# A minibinder against the toxin RelE, change by change

The surface that the binder covered on RelE, an addiction module toxin from Bacillota, was made of one face of a helix, a stretch of strand and the neighbouring loops. It offered small and branched hydrophobic side chains, along with several charged residues and exposed backbone. The 70-residue minibinder laid its first helix across this patch, while its second helix met the loop that follows the strand.

Target sequence: MADNKFDVRLDSDAAKHYKKLDNSVIPAVNKAIDELVFRADEVGKTLKNKHSTKLAGCREIKLRAIGIRIVFRITNEMVDILRIVYVLSIEHRSKDLVFKVADKRYEELRKKSKAEMPRSLLKQTEWANERKGKD

Starting binder sequence: EKKTMSLKEFGEYVADIDFYLEYLEKKKGEDDDLTKEGMDLAMKLHAVGKGKFDVLEFKKLYRDFVKKVN

The two are predicted to dock like this:
Amino acid sequence: MADNKFDVRLDSDAAKHYKKLDNSVIPAVNKAIDELVFRADEVGKTLKNKHSTKLAGCREIKLRAIGIRIVFRITNEMVDILRIVYVLSIEHRSKDLVFKVADKRYEELRKKSKAEMPRSLLKQTEWANERKGKD
Amino acid sequence: EKKTMSLKEFGEYVADIDFYLEYLEKKKGEDDDLTKEGMDLAMKLHAVGKGKFDVLEFKKLYRDFVKKVN
């Protein structure tokens, strides 16, 4: 069937922030998110619950050269044969902020009905067509 | 070999270095010499993006790093 393993979805506020990112960082962010379509369970560092945040089950990708962190979560939910992955935050450097935002956004996502859930970013090709990186 | 680096090339190096670092941190630890080399390479790439480090020298260091990882 398709070679994709994951149905990647950006939280609506994370997507808004992505659209505001500087063009110089967009290709790196795009590549990191593209990797999630195929390898979300192989990339990123698993996070643990902490005193002020409950991030167990989430993972982070650090893009050290541009100072961006991406927090995402692999769920147990499926669409067809693709496992759903939520990208919860894409933020410059402040790990306290990025983790608090991710924690809050996942809590809100768990309360949503299926009609309210973020839509799929679709396959890699469609993702490229919808990305900010238009000339 | 080009003396400049496009935004696309830059982004690919950024992501690939960090994916190598994730692998190395799991397999060898954060304090391992090769892991530290990868962290230094990320700092040099940051400097390349600001025009403060030579592109060709960075590419040479990157190739040497990848060879050691593989």
């Amino acid at each position: 069937m398709a070679d994709n393993k994951f149905d990647v979805r950006l939280d609506s506020d994370a997507a808004k922030h992505y659209k505001k990112l500087d063009n110089s960082v967009i290709p790196a962010v795009n590549k990191a998110i593209d990797e999630l379509v195929f390898r979300a369970d192989e990339v990123g560092k698993t996070l643990k619950n902490k005193h002020s945040t409950k991030l167990a089950g989430c993972r982070e990708i650090k893009l050290r050269a541009i100072g961006i962190r991406i927090v995402f979560r692999i769920t147990n939910e499926m669409v067809d044969i693709l496992r759903i992955v939520y990208v919860l935050s894409i933020e410059h450097r402040s790990k306290d902020l990025v983790f608090k935002v991710a924690d809050k956004r996942y809590e809100e996502l768990r309360k949503k009905s299926k009609a309210e859930m973020p839509r799929s970013l679709l396959k890699q090709t469609e993702w490229a067509n919808e990305r900010k990186g238009k000339d | 070999e080009k003396k400049t680096m496009s935004l696309k090339e830059f982004g690919e190096y950024v992501a690939d270095i960090d994916f190598y670092l994730e692998y190395l941190e799991k397999k060898k630890g954060e304090d391992d010499d090769l892991t530290k080399e990868g962290m230094d390479l990320a700092m040099k790439l940051h400097a390349v993006g600001k025009g403060k480090f030579d592109v060709l020298e960075f590419k040479k260091l990157y190739r040497d790093f990848v060879k050691k990882v593989n």

All the structures and binding outcomes described here were computed, and none was measured.

## Round 1: Met43Asp

With Met43Asp, in the binder's second helix, the design ranked about level with the start, which remained the incumbent. Neither side chain made a lasting contact with RelE. Elsewhere, binder Ala42 came to rest against target Arg64, and binder Lys26 was no longer near the like charge of target Arg59, but these shifts brought no net predicted benefit.

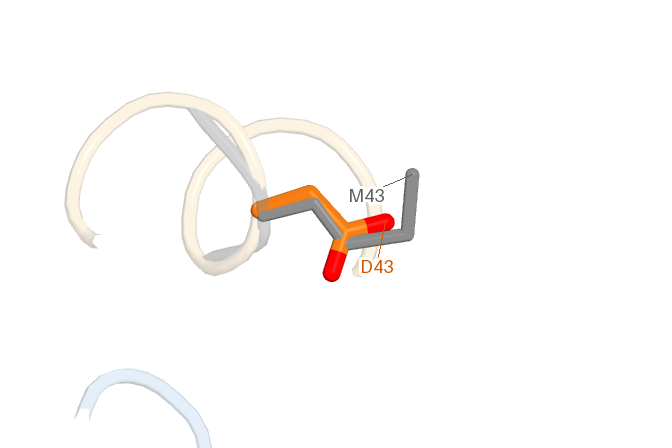
Met43Asp, with the old side chain in gray and the new in orange; target residues, blue in the close-ups, are here too distant to be drawn. Throughout, dashed lines are the polar contacts of just the one model drawn; the text counts only contacts that most of the models share.

## Round 2: Phe19Leu

Phe19Leu, in the first helix, gave a poorer predicted binder. The phenylalanine had lain against target Ala32, Glu35 and Val43, spanning helix and loop, whereas the leucine variant could not be placed reliably. Leucine is also hydrophobic, so the ring's reach or flat shape probably mattered.

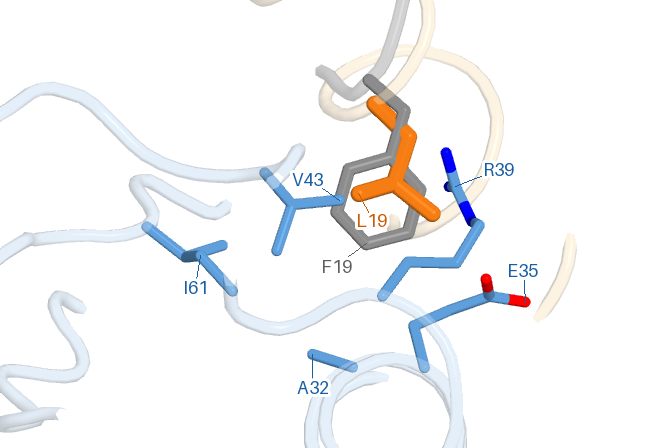
Phe19Leu among target Ala32, Glu35, Arg39, Val43 and Ile61.

## Round 3: Glu25Tyr

Glu25Tyr, late in the first helix, was predicted to impair binding severely. The glutamate had formed a salt bridge with target Arg64, and with tyrosine the binder's position became uncertain. The change both removed a negative charge and added a bulky ring, and either could have been responsible.

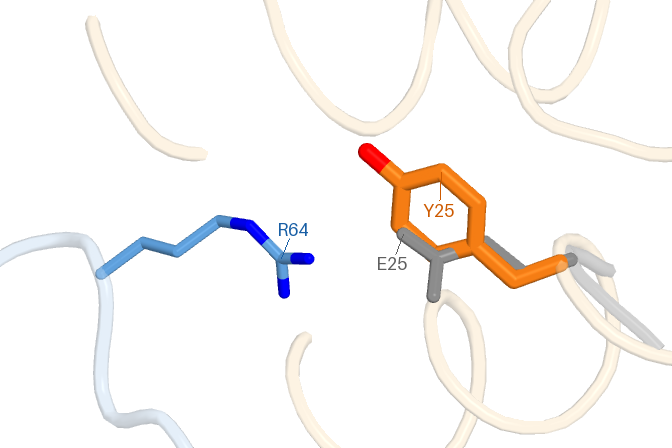
Glu25Tyr beside target Arg64, with the variant overlaid on the earlier design's pose.

## Round 4: Glu12Trp

The Glu12Trp variant ranked lower than the incumbent. From the first helix, the glutamate had leaned on target Lys31; the variant had no well-defined binding mode. Tryptophan can stack along a lysine's hydrocarbon stem, but here its bulk or the lost charge apparently outweighed any such gain.

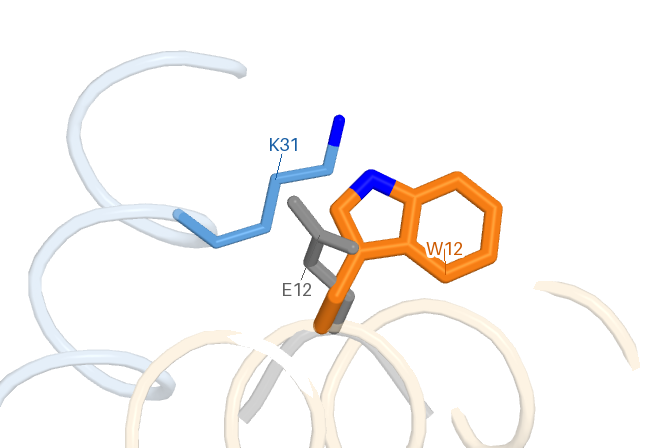
Glu12Trp next to target Lys31.

## Round 5: Leu45Phe

In the second helix, Leu45Phe was predicted to be very harmful. The leucine had rested on target Ala65, and no dependable complex emerged with phenylalanine. A rigid ring may have been too large for this close approach to the target's loop.

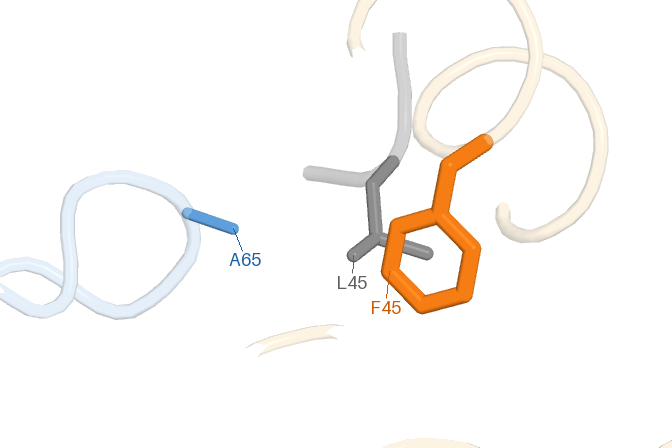
Leu45Phe facing target Ala65.

## Round 6: Glu25Asp

Glu25Asp was predicted to improve binding, and the variant became the incumbent. The glutamate's salt bridge to target Arg64 disappeared, and the shorter aspartate found no regular partner, so the contacts did not explain the gain. The bridge itself was evidently dispensable. Taken with the tyrosine result, this suggested that a compact, negatively charged side chain suited the position.

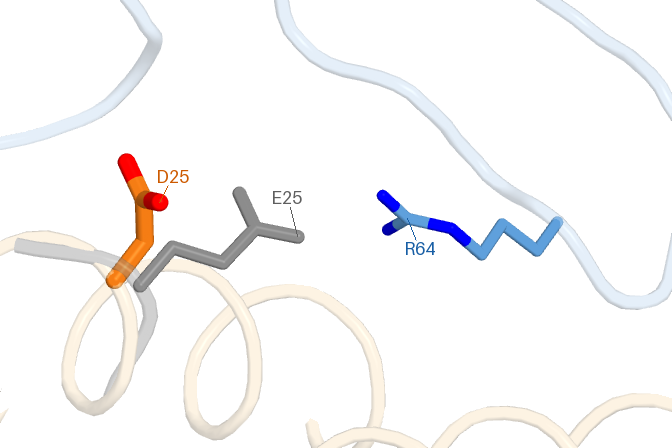
Glu25Asp with target Arg64.

## Round 7: Met43Asp

Met43Asp, now made in the binder carrying Asp25, ranked far lower than the incumbent. Again neither residue touched RelE consistently, leaving no explanation at the interface. Aspartate is a poor helix former and might have strained the binder's fold, but the same change had been predicted to be harmless in the starting design, so any such cost depended on the background.

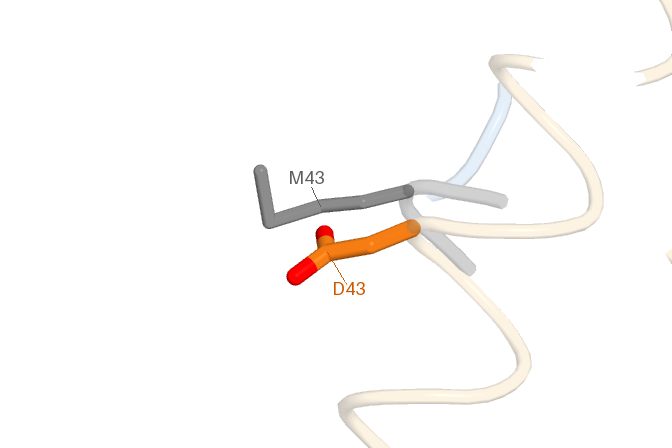
Met43Asp, with no target residue near enough to be shown.

## Round 8: Glu12Asn

Glu12Asn made a much poorer predicted binder. In this incumbent the glutamate only grazed target Lys31, yet the asparagine variant had no clear placement on RelE. Both tryptophan and asparagine removed the negative charge, which pointed to an electrostatic attraction that needed little direct contact.

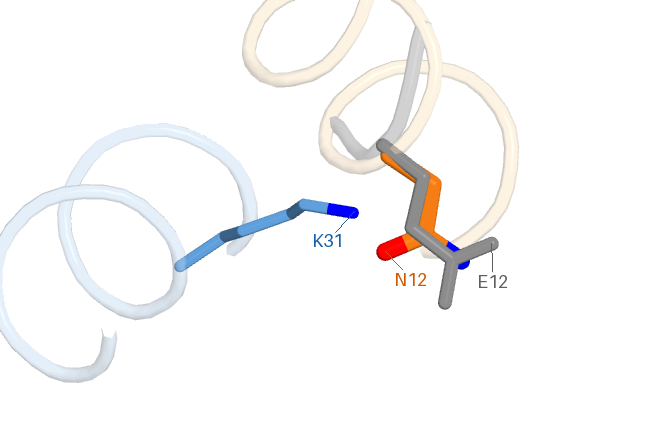
Glu12Asn near target Lys31, with the variant superimposed on the earlier design's pose.

## Round 9: Phe19Ile

A large loss of binding was predicted for Phe19Ile, which ranked far lower than the incumbent. The ring had been lying against target Glu35 and Val43, and the modelled complex became unreliable without it. Like leucine, isoleucine presumably could not cover the surface that the aromatic side chain did.

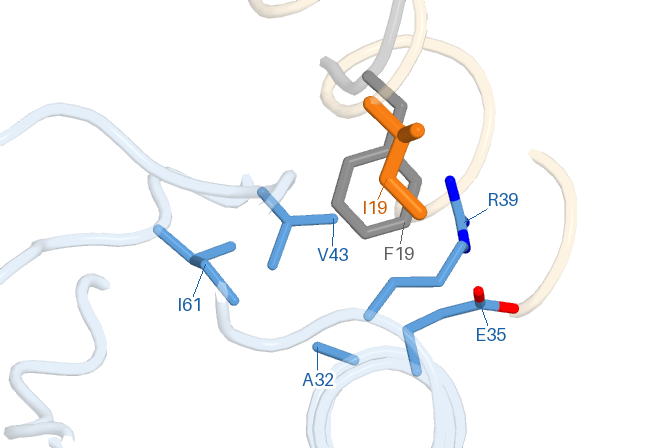
Phe19Ile with target Ala32, Glu35, Arg39, Val43 and Ile61.

## Round 10: Leu21Lys

Leu21Lys, in the first helix, was predicted to impair binding greatly. The leucine had lain alongside target Arg64; where the lysine variant would sit was unclear. A nonpolar neighbour suits the aliphatic part of an arginine, whereas lysine probably brought an unwelcome second positive charge.

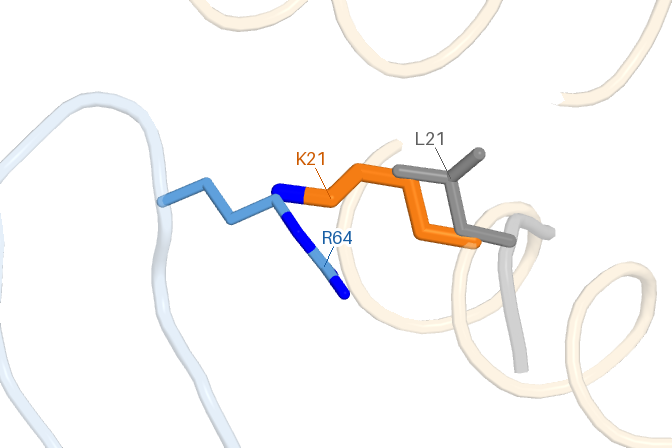
Leu21Lys beside target Arg64, with the variant set onto the earlier design's pose.

## Round 11: Val14Tyr

With Val14Tyr, the design ranked far lower. This first-helix valine had nestled among target Ala28, Leu63, Ala65 and Ile66, where helix, strand and loop came together. The tyrosine variant lacked a convincing bound arrangement, most likely because a hydrophobic hollow that fitted valine had no room for a phenol ring.

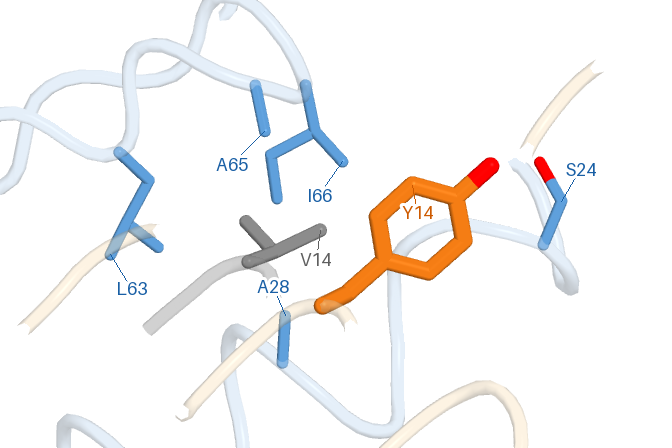
Val14Tyr among target Ser24, Ala28, Leu63, Ala65 and Ile66.

## Round 12: Lys26His

Lys26His, toward the end of the first helix, was predicted to be strongly harmful. In the incumbent, the lysine had hydrogen-bonded to the backbone of target Glu42, despite lying near the positive charge of target Arg59. The variant's contacts could not be established. Histidine should have eased the repulsion, but may have been too short to keep the hydrogen bond.

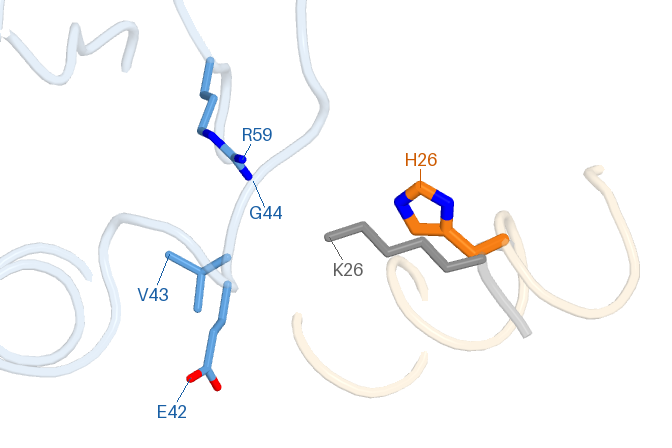
Lys26His with target Glu42, Val43, Gly44 and Arg59, the variant overlaid on the earlier design's pose.

## Round 13: His46Leu

The second-helix change His46Leu produced a far poorer predicted binder. The histidine had both pressed against target Ala65 and hydrogen-bonded to its backbone. A leucine side chain cannot make that bond, which may be why the variant found no settled position on RelE.

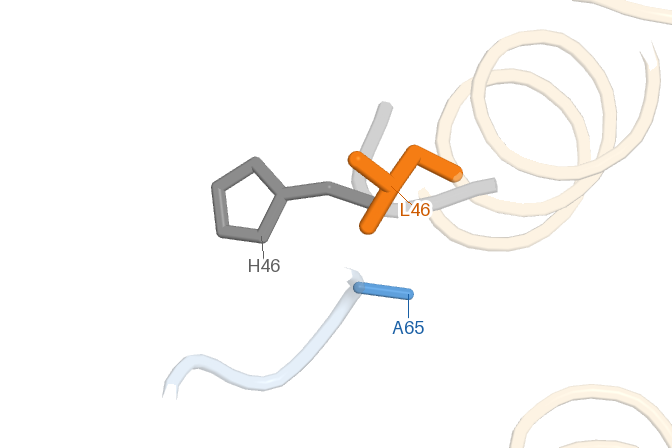
His46Leu next to target Ala65.

## Round 14: Leu45Val

Leu45Val ranked much lower than the incumbent. The leucine's contact with target Ala65 gave way to a poorly defined complex. Valine is shorter and less comfortable in a helix, and since the larger phenylalanine had also fared badly, the position seemed to need leucine's particular length and shape.

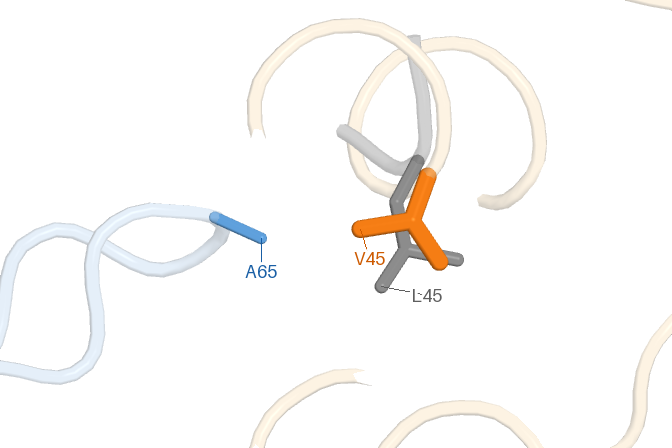
Leu45Val near target Ala65, with the variant superimposed on the earlier design's pose.

## Round 15: Leu7Trp

Early in the first helix, Leu7Trp was predicted to impair binding sharply. The leucine had sat against target Ser24, at one end of the patch, and the tryptophan variant could not be positioned with confidence. The indole was perhaps too bulky to let the two helices lie together.

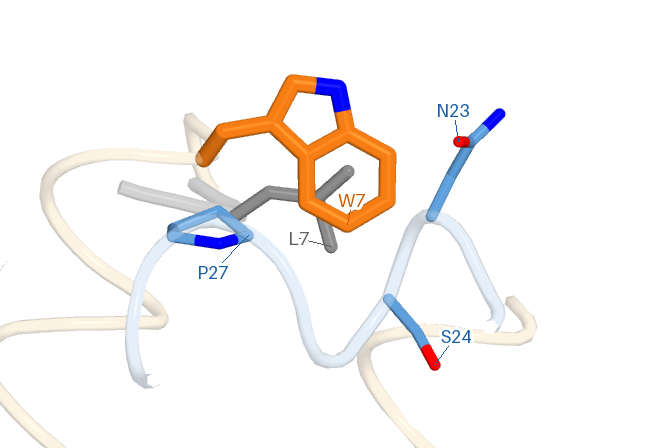
Leu7Trp with target Asn23, Ser24 and Pro27.

## Round 16: Lys8His

Lys8His, one residue further along, was a much poorer predicted binder. The lysine had merely brushed target Pro27, and the variant's binding mode was unresolved. So light a contact did not account for the size of the loss; the lysine's charge or its greater preference for helices may have contributed.

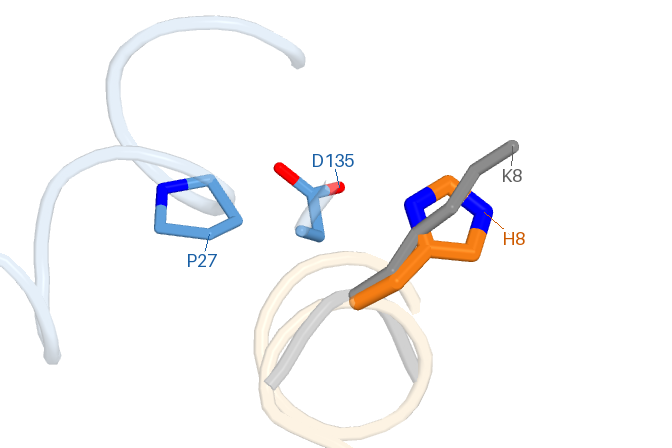
Lys8His with target Pro27 and Asp135, the variant set onto the earlier design's pose.

## Round 17: Ala15Val

Ala15Val, in the middle of the first helix, ranked higher and joined Asp25 in a new incumbent. The alanine had touched only target Lys31, while valine kept that contact and reached target Ala28 and Ala32 as well. Binder Phe19 also gained a contact with target Ile61. The extra methyl groups probably filled space left beside the target's small alanines.

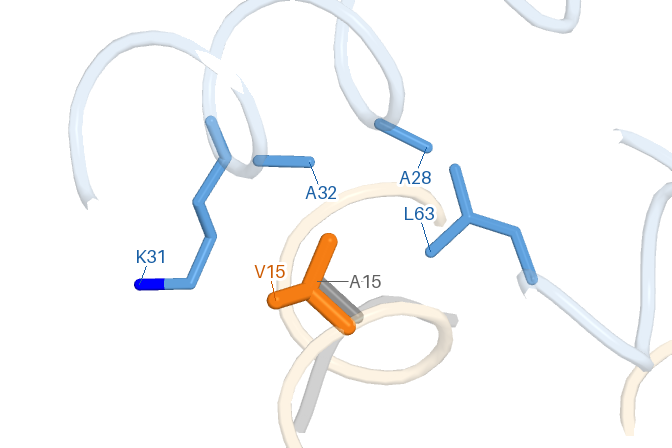
Ala15Val among target Ala28, Lys31, Ala32 and Leu63.

## Round 18: Gly11Val

Gly11Val, a turn earlier in the same helix, was predicted to be very harmful. The glycine had just skimmed target Pro27, Ala28 and Lys31, and the valine variant yielded no trustworthy complex. The lack of a side chain probably allowed the helices to approach closely, and valine would have wedged them apart.

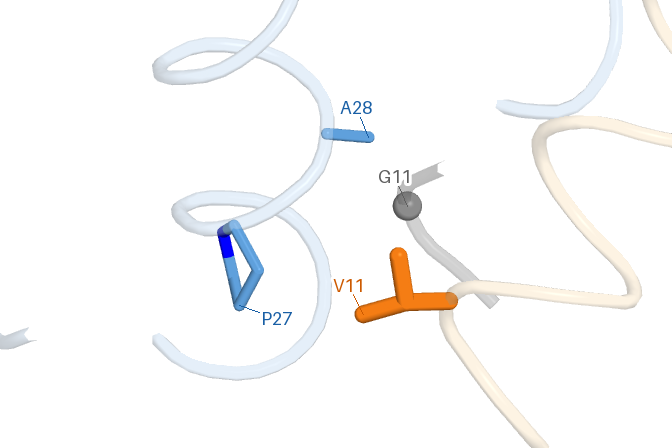
Gly11Val facing target Pro27 and Ala28.

## The design with Ala15Val/Glu25Asp

The best design overall carried Ala15Val/Glu25Asp. It ranked far higher than the start, and its interface was predicted with confidence.

Final binder sequence: EKKTMSLKEFGEYVVDIDFYLEYLDKKKGEDDDLTKEGMDLAMKLHAVGKGKFDVLEFKKLYRDFVKKVN

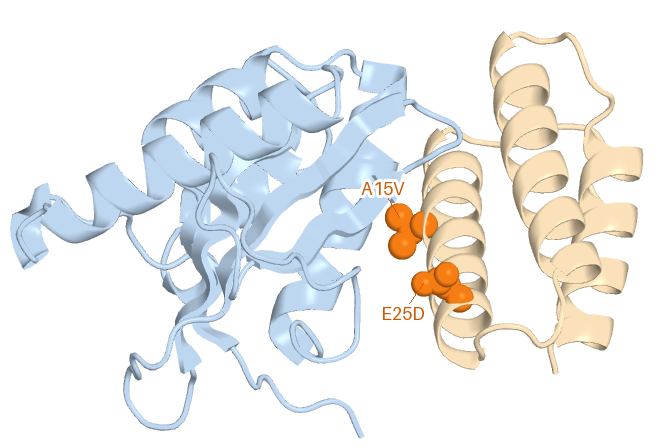
The whole final complex, with RelE in pale blue, the binder in pale orange and the Ala15Val/Glu25Asp side chains as orange spheres.

## What RelE wanted from a binder

The predictions favored a closely fitted hydrophobic face on the binder's first helix. Valine suited position 14, between target Ala28, Leu63, Ala65 and Ile66, and position 15, against the target's helix. Position 19 preferred phenylalanine to aliphatic side chains. Binder Leu7 covered target Ser24, and binder Leu21 flanked target Arg64. On the second helix, leucine at 45 and a hydrogen-bonding histidine at 46 were favored against target Ala65.

Around this core, the predictions favored acidic binder residues, Glu12 and the short Asp25, together with a lysine at 26 that reached the backbone of target Glu42. Binder Asp16 and Asp18 formed salt bridges with target Lys31 and Arg64 respectively, binder Asp18 and Glu22 hydrogen-bonded to the target's backbone, and binder Phe10 lay on target Ile66, although these positions were never varied.

The changes to avoid, by the same predictions, were large rings at binder positions 7, 12, 14, 25 and 45, a shorter side chain at 45, valine in place of Gly11, loss of the charge at 12, a positive charge at 21, and histidine in place of Lys8 or Lys26. Aspartate at 43 was also a risk, even without a direct contact.